Reading the interface of a minibinder on a DNA ligase domain

The binder covers a mostly helical surface of its target, a hydrophobic patch bordered by charged side chains and loops. The target is a DNA ligase ATP-dependent N-terminal domain-containing protein from a Chloroflexota bacterium, and the binder is a 74-residue design with two helices.

Target: MEALARTGEAIRATSSKLLKTRLLGEYFAGLDDETLPLAAVFFTARPFADRDQRKLNLGYAVIRNAVCELAGVDEDALGESYMRHSDVGDVIEEVLEGRTHPRPTSLRDVHATFIRIYEQRTVKKKTEALRELLDRLTPREAKYVGKILTGDLRIGLRAGLVEDCAPGVEPCARPSFA

Starting binder: QLSEEEREEKLEQELEIMLDEFEAGAKIAKAIVSEEGDDDESDEEAIREAIRLVANLLLRFVRFLNRKIAELFQ

Structure prediction before any mutation:
Amino acid sequence: MEALARTGEAIRATSSKLLKTRLLGEYFAGLDDETLPLAAVFFTARPFADRDQRKLNLGYAVIRNAVCELAGVDEDALGESYMRHSDVGDVIEEVLEGRTHPRPTSLRDVHATFIRIYEQRTVKKKTEALRELLDRLTPREAKYVGKILTGDLRIGLRAGLVEDCAPGVEPCARPSFA
Amino acid sequence: QLSEEEREEKLEQELEIMLDEFEAGAKIAKAIVSEEGDDDESDEEAIREAIRLVANLLLRFVRFLNRKIAELFQ
């Protein structure tokens, strides 16, 4: 998960379409055949491939509650951070700083956790599973999990990915922390 | 040795995974090509690099197919 987050930050840091594309291509070229499919799908800002029939059905409340519980903060603290950043991923990174217990986590581990979240029957159990994942990530890695779950990477590769919701309609509605 | 039925099921699952990978890569390349360029670099060079990204994914898919064909005829 660290290499994906590092690559996303490098892509975000440049306005060059050529460099963004090269960075992504070089990242993919270094992946084995089991990891590359997951990385490609995650860079479309989705937890599962488009042909996968599974939907996580995560409301913004699940992500908010997992982050608040892990960071030991309330919704007002997240709202204040959102006023500064206007980016959900940046809010997650800021509020989780110093609040997680990071350990090496593969994309396969992240994907397995998305499957486990899908399998949970209750919002409470989905929140618990997400909190457990975020706790074993760095704040930067957690930022990118949040971006994948909210469908918004905001790294300058967004335009074609958003249009999957509906032609000629506003982008798909997403809840905000505010 | 896996049964013929088990080999076919495993191959189908692996094909779907590789198709998902290629489809995701194509969506990314399409997004890059569709972006209005604000950088100082030529849009032609960015398009060439996006084609290279898709071509490399396609080559990995072809290599996967060749491995699976060889496994089926062992």

All structures and outcomes here come from a model's predictions, not from experiments. Each mutant is built on the running best and compared with it, and mutations always refer to the binder.

Q: What do p.Leu19Ile, p.Ile28Val and p.Ser34Asn do in the first helix?

A: Predicted affinity is higher, and all three are kept. The smaller Val28 stays against target Leu24, Phe43 and Thr44 but leaves Phe28. Nearby, binder Ala31 reaches target Leu157, so the helix may settle differently. Ile19 only grazes the target and Asn34 makes no lasting contact.

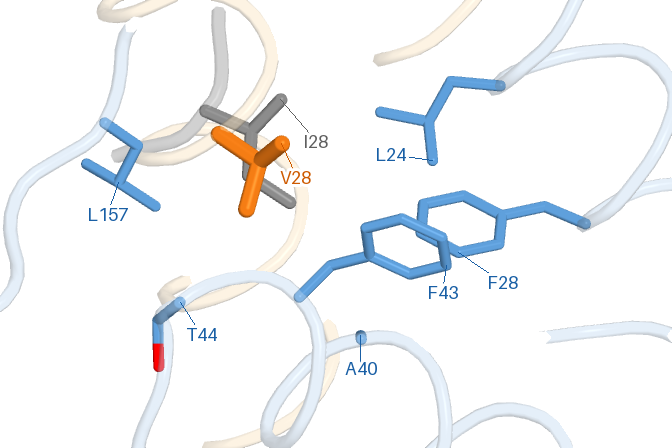
Close-up of p.Ile28Val near target Leu24, Phe28, Phe43 and Thr44, with the old side chain gray, the new one orange and target residues blue. These views use one predicted model apiece and draw its polar contacts as dashes; the discussion ignores those that don't recur across predictions.

Q: What about p.Asp20Asn and p.Phe22Tyr, in the same helix?

A: The pair is predicted to be beneficial and carries forward. Asn20 still rests on target Ala49 and Arg51 but gives up the salt bridge to Arg51, while neither ring at 22 steadily touches the target. These contacts leave the gain unexplained.

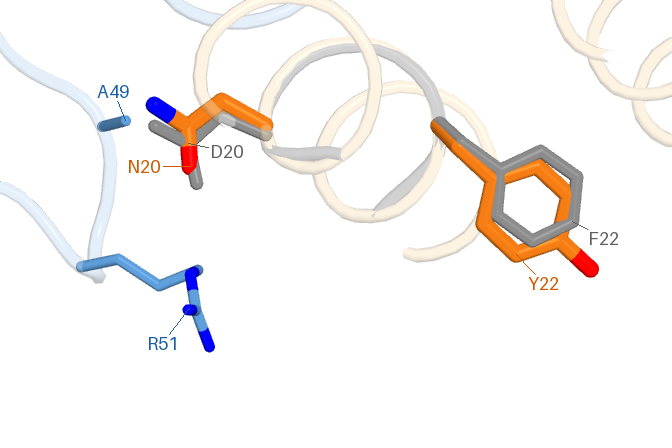
Close-up of p.Asp20Asn and p.Phe22Tyr with target Ala49 and Arg51.

Q: How does p.Glu16Asp fare with p.Ser42Asp, p.Leu53Ile and p.Phe64His in the second helix?

A: This mutant is more likely to bind, by the model, and becomes the running best. Asp16 forms a salt bridge with target Arg51, which Glu16 only brushed. Ile53 adds target Thr21 to its contacts with Leu24, Gly25 and Phe28. His64 hydrogen-bonds to the backbone of target Asp33, as phenylalanine's side chain cannot. Asp42 hardly touches. Any of these could contribute.

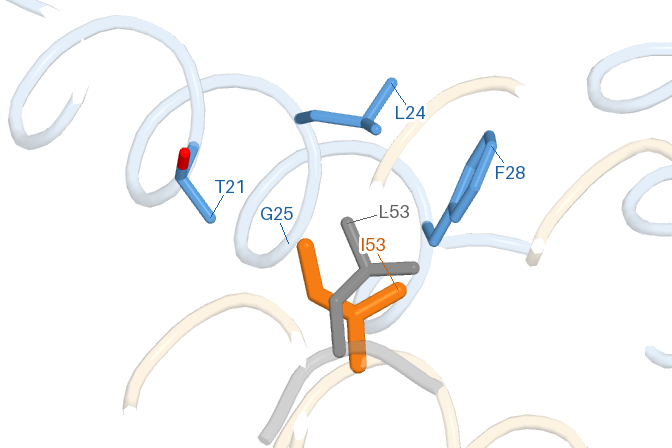
Close-up of p.Leu53Ile with target Thr21, Leu24, Gly25 and Phe28.

Q: What follows from p.Arg7Lys, p.Asp16Glu, p.Met18Ile and p.Glu21Gln, all in the first helix?

A: Predicted affinity is lower, so they are dropped. Glu16 keeps the bridge to target Arg51, Gln21 stays on target Pro37 and Val41, and positions 7 and 18 remain out of contact. Binder His64 stops packing against target Asp33, but no cause is clear.

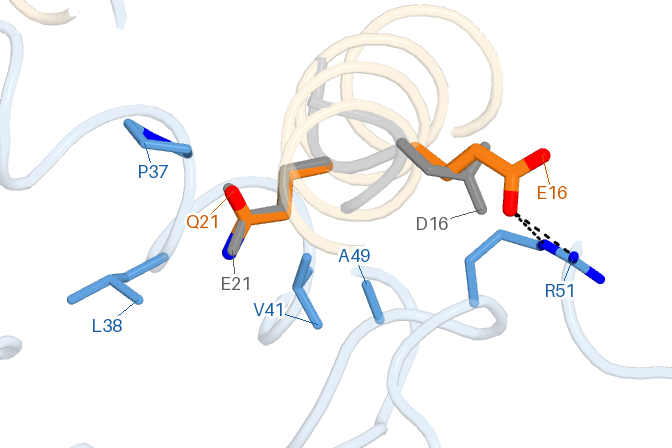
Close-up of p.Glu21Gln and p.Asp16Glu with target Pro37, Val41 and Arg51.

Q: And p.Ala24Ile, p.Glu49Met and p.Arg60Tyr?

A: They are predicted to be strongly deleterious and are discarded. The model cannot place this mutant reliably, so only the old contacts offer clues. Ala24 sat against target Val41, perhaps with little room to spare. In the second helix, Glu49 paired with target Arg22, while Arg60 bridged to target Asp33 and hydrogen-bonded to the backbone of Phe28, Leu31 and Asp32. Neither replacement has the charge for those bridges.

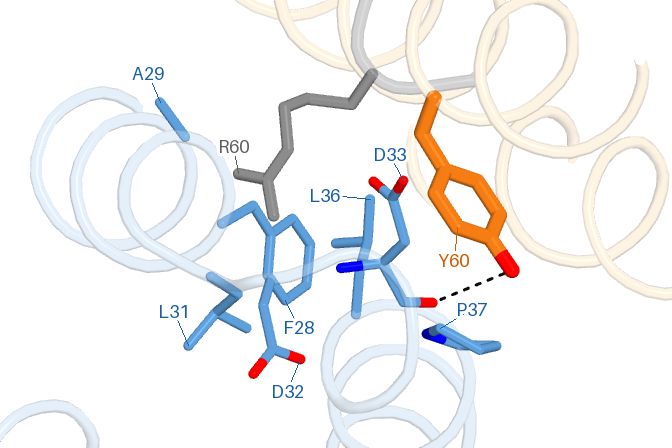
Close-up of p.Arg60Tyr with target Phe28, Leu31, Asp32 and Asp33.

Q: What happens with p.Ile32Trp, p.Glu49Ile and p.Arg60Gln?

A: Predicted affinity is far lower, and the running best stands. Again there is no trustworthy pose. Ile32, late in the first helix, nestled among target Lys17, Lys20, Thr21, Leu24 and Leu157, where tryptophan may be too bulky. The charges at 49 and 60 also disappear.

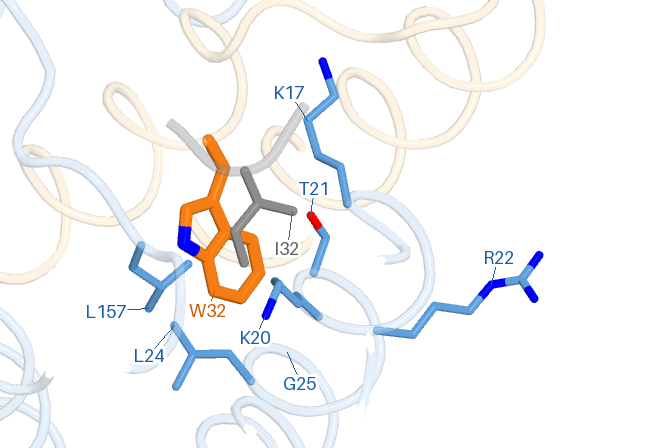
Close-up of p.Ile32Trp with target Lys17, Lys20, Thr21, Leu24 and Leu157.

Q: How do p.Asp16Glu, p.Asp42Glu, p.Glu49Asp and p.Arg60Pro compare?

A: By the model, this mutant is far less likely to bind, and it is set aside with its placement uncertain. The acid swaps preserve charge but alter reach near target Arg51, Leu18 and Arg22. Proline is the likelier culprit, since it removes arginine's hydrogen bond donors and tends to break helices.

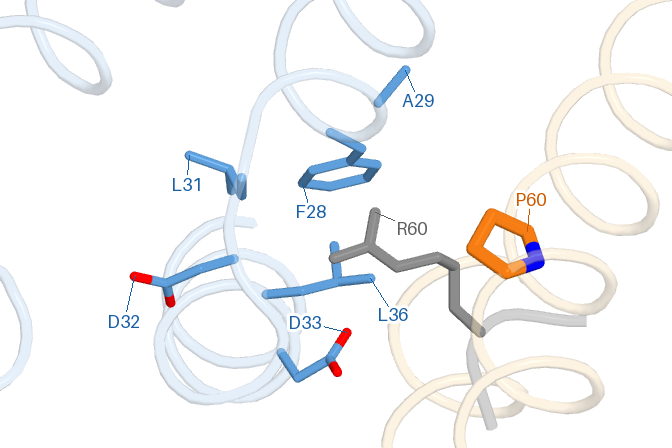
Close-up of p.Arg60Pro with target Phe28, Leu31, Asp32 and Asp33.

Q: What do p.Ile19Arg, p.Asn20Ser and p.Ile51Arg bring?

A: Predicted affinity rises, making this the running best. Ser20 keeps asparagine's hydrogen bonds to the backbone of target Asp50 and Arg51 with a smaller side chain. Arg19 lies near the like charge of target Arg51, and the binder's own Arg51, in the second helix, makes no lasting contact. The benefit may be indirect, as binder Glu21 now meets target Ala49 and binder Leu57 meets target Phe28.

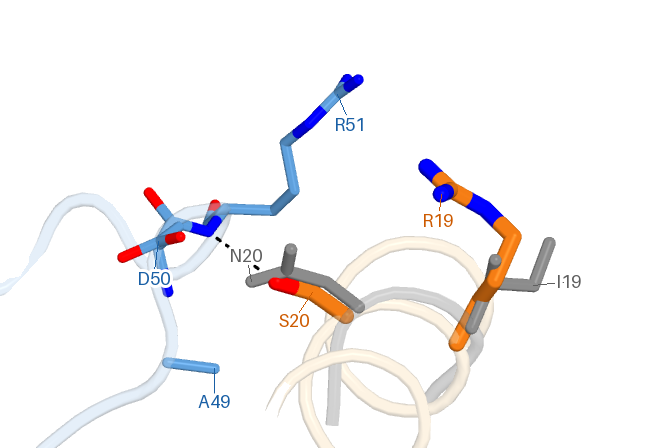
Close-up of p.Asn20Ser and p.Ile19Arg with target Ala49, Asp50 and Arg51.

Q: What is the effect of p.Asp16Ala, p.Tyr22Asn and p.Arg60Gln?

A: The set is predicted to be highly deleterious and is not kept. The binder shifts, and Ala16 cannot bridge to target Arg51. Asn22 loses the hold that Tyr22 has by now on target Leu36 and Pro37. Gln60 keeps a hydrogen bond to the target's Phe28 backbone but loses the Leu31 bond and the Asp33 bridge.

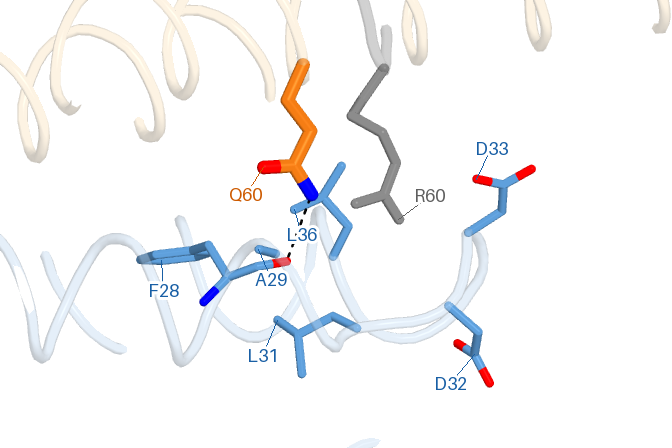
Close-up of p.Arg60Gln with target Phe28, Leu31 and Asp33.

Q: Where do p.Asn56Met and p.Leu58Glu, in the second helix, lead?

A: They are predicted to be neutral, leaving the running best in place. Met56 reaches target Phe28, which Asn56 did not, while position 58 stays out of contact. An extra hydrophobic contact need not bring a net gain.

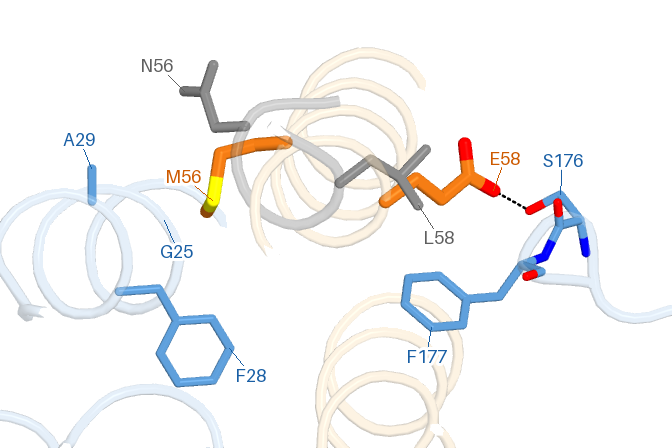
Close-up of p.Asn56Met and p.Leu58Glu with target Gly25, Phe28 and Ala29.

Q: What about p.Asp16Glu, p.Glu21Gln and p.Ala29Leu?

A: Predicted affinity is about the same, and none is adopted. Glu16 retains the bridge to target Arg51, while Gln21 loses touch with target Ala49. Leu29, in the first helix, settles on target Leu24, which alanine only skimmed. Binder Ile32 and Ile53 both leave that residue, so one contact may simply displace others.

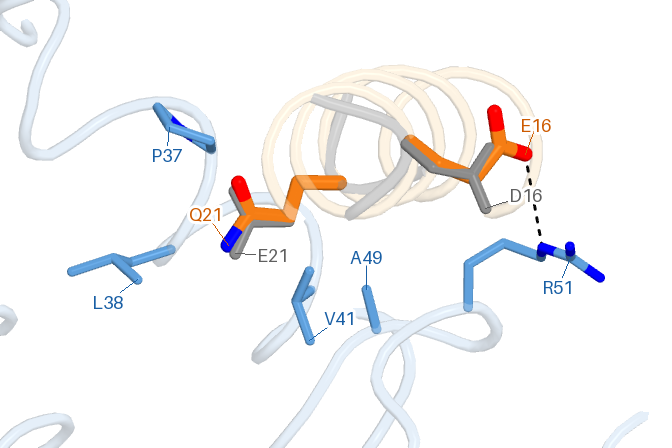
Close-up of p.Glu21Gln and p.Asp16Glu with target Pro37, Val41, Ala49 and Arg51.

Q: How does the design respond to p.Tyr22Arg, p.Val28Ala, p.Val33Ala and p.Arg60Asp?

A: It is much less likely to bind, by the model, so all are dropped. No dependable pose emerges. Arginine replaces the ring on target Leu36 and Pro37, Ala28 offers less to target Leu24 and Phe43, and Asp60 would plausibly repel target Asp33. Val33 bonded to target Lys17 through its backbone, which alanine could also do.

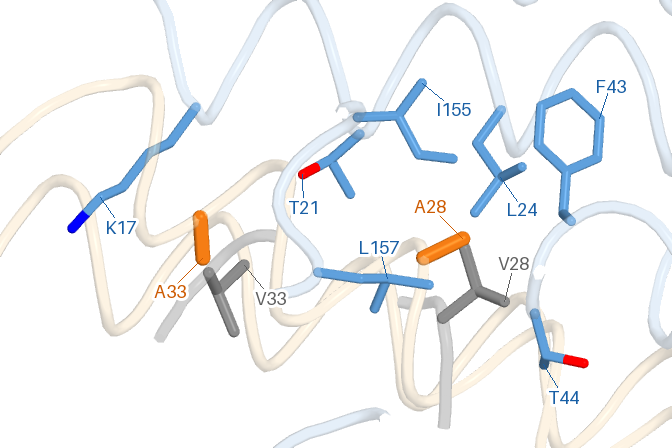
Close-up of p.Val28Ala and p.Val33Ala, laid onto the running best's pose, with target Lys17, Leu24, Phe43 and Thr44.

Q: What comes of p.Ser20Ile and, in the loop between the helices, p.Glu35Leu?

A: Predicted affinity falls sharply, and the pair is rejected. Ile20 lies against target Arg51 and Asp52 without serine's hydrogen bonds. Leu35 touches target Lys17, Lys20 and Leu157 but loses the hydrogen bond to Lys17 and the salt bridge to Lys20. The binder moves, and its Asp16 parts from target Arg51. Hydrophobic contact seems a poor substitute at one or both sites.

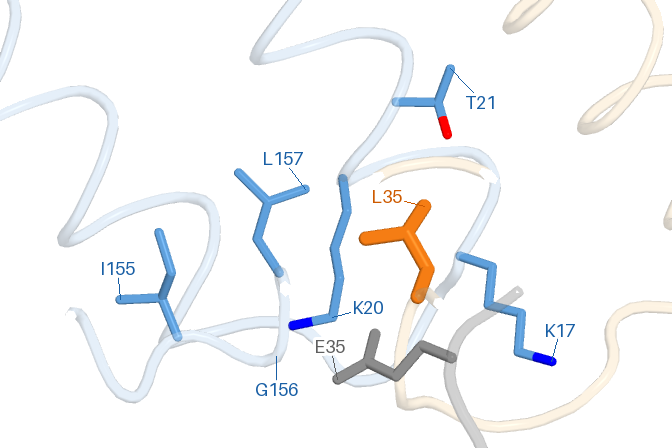
Close-up of p.Glu35Leu with target Lys17, Lys20 and Leu157.

Q: What do p.Ala29Asn and p.Arg60Ser do?

A: They are predicted to be deleterious and are left behind. Asn29 only brushes target Thr21 and Leu24. Ser60 hydrogen-bonds to target Asp33 but loses the salt bridge, the backbone bonds and the packing on Leu36, probably because it is short and uncharged.

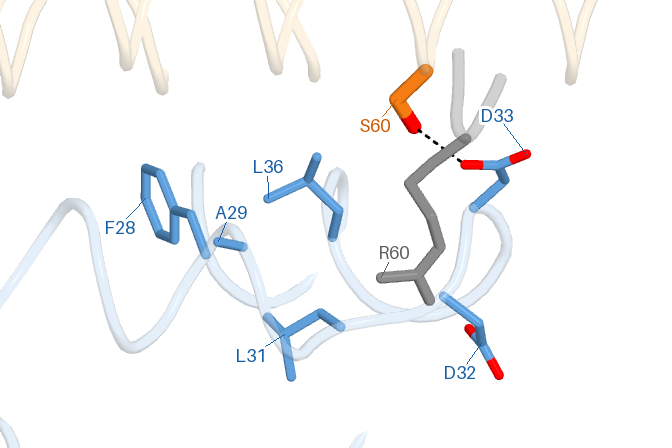
Close-up of p.Arg60Ser with target Phe28, Leu31, Asp33 and Leu36.

Q: And p.Arg19Glu, p.Ala29Phe and p.Arg60Trp?

A: Predicted affinity is much lower, so the running best is unchanged. Glu19 gains a bridge to target Arg51, but binder Asp16 loses its own. Phe29 spreads over target Thr21, Leu24, Gly25 and Phe28. Trp60 lies on target Leu36 and Pro37 and bonds to the Asp33 backbone, yet lacks arginine's salt bridge and its bonds to Phe28 and Leu31. The new contacts apparently do not compensate.

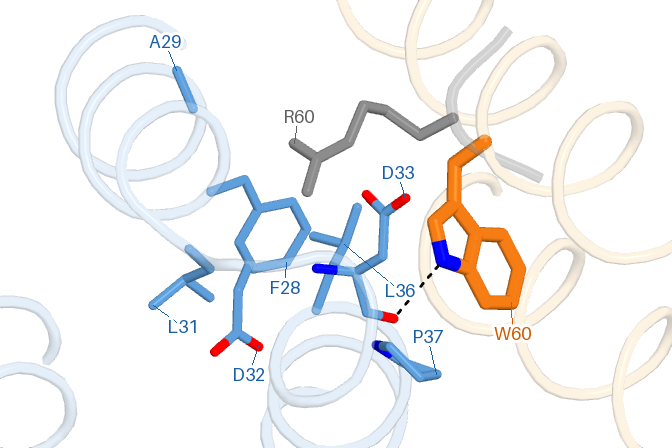
Close-up of p.Arg60Trp with target Phe28, Leu31, Asp33, Leu36 and Pro37.

The overall best is the mutant that introduced p.Ile19Arg, p.Asn20Ser and p.Ile51Arg on top of the first three sets of mutations. Its interface is confidently modelled, and its predicted affinity is far above the starting binder's.

Final binder: QLSEEEREEKLEQELDIMRSEYEAGAKVAKAIVNEEGDDDEDDEEAIREARRIVANLLLRFVRHLNRKIAELFQ

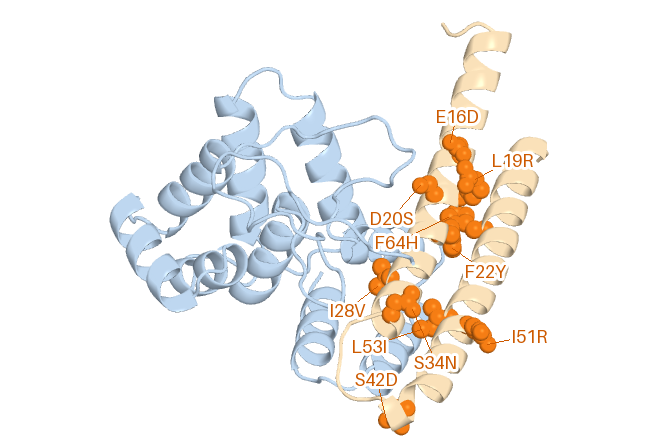
The final complex, with the target pale blue, the binder pale orange and side chains that differ from the start as orange spheres.

The predictions favor a hydrophobic center of medium-sized side chains, with binder Val28, Ile32, Ile53 and Leu57 covering target Leu24, Phe28 and their neighbors, and Tyr22 on target Leu36 and Pro37. Around it they favor polar partners: an acid at 16 for target Arg51, Ser20 for the adjacent backbone, Glu35 for target Lys20, and acids at 43, 45 and 49 facing target Lys17 and Arg22.

The most consistent preference is for binder Arg60, which bonds to the target's backbone and pairs with its Asp33, alongside binder Arg63, His64 and Arg67. Every mutant replacing it has lower predicted affinity, though it is never changed alone. With the same caveat, the predictions argue against bulk at 24 and 32, shrinking Val28, and trading the polar side chains at 20, 35 and 49 for hydrophobic ones.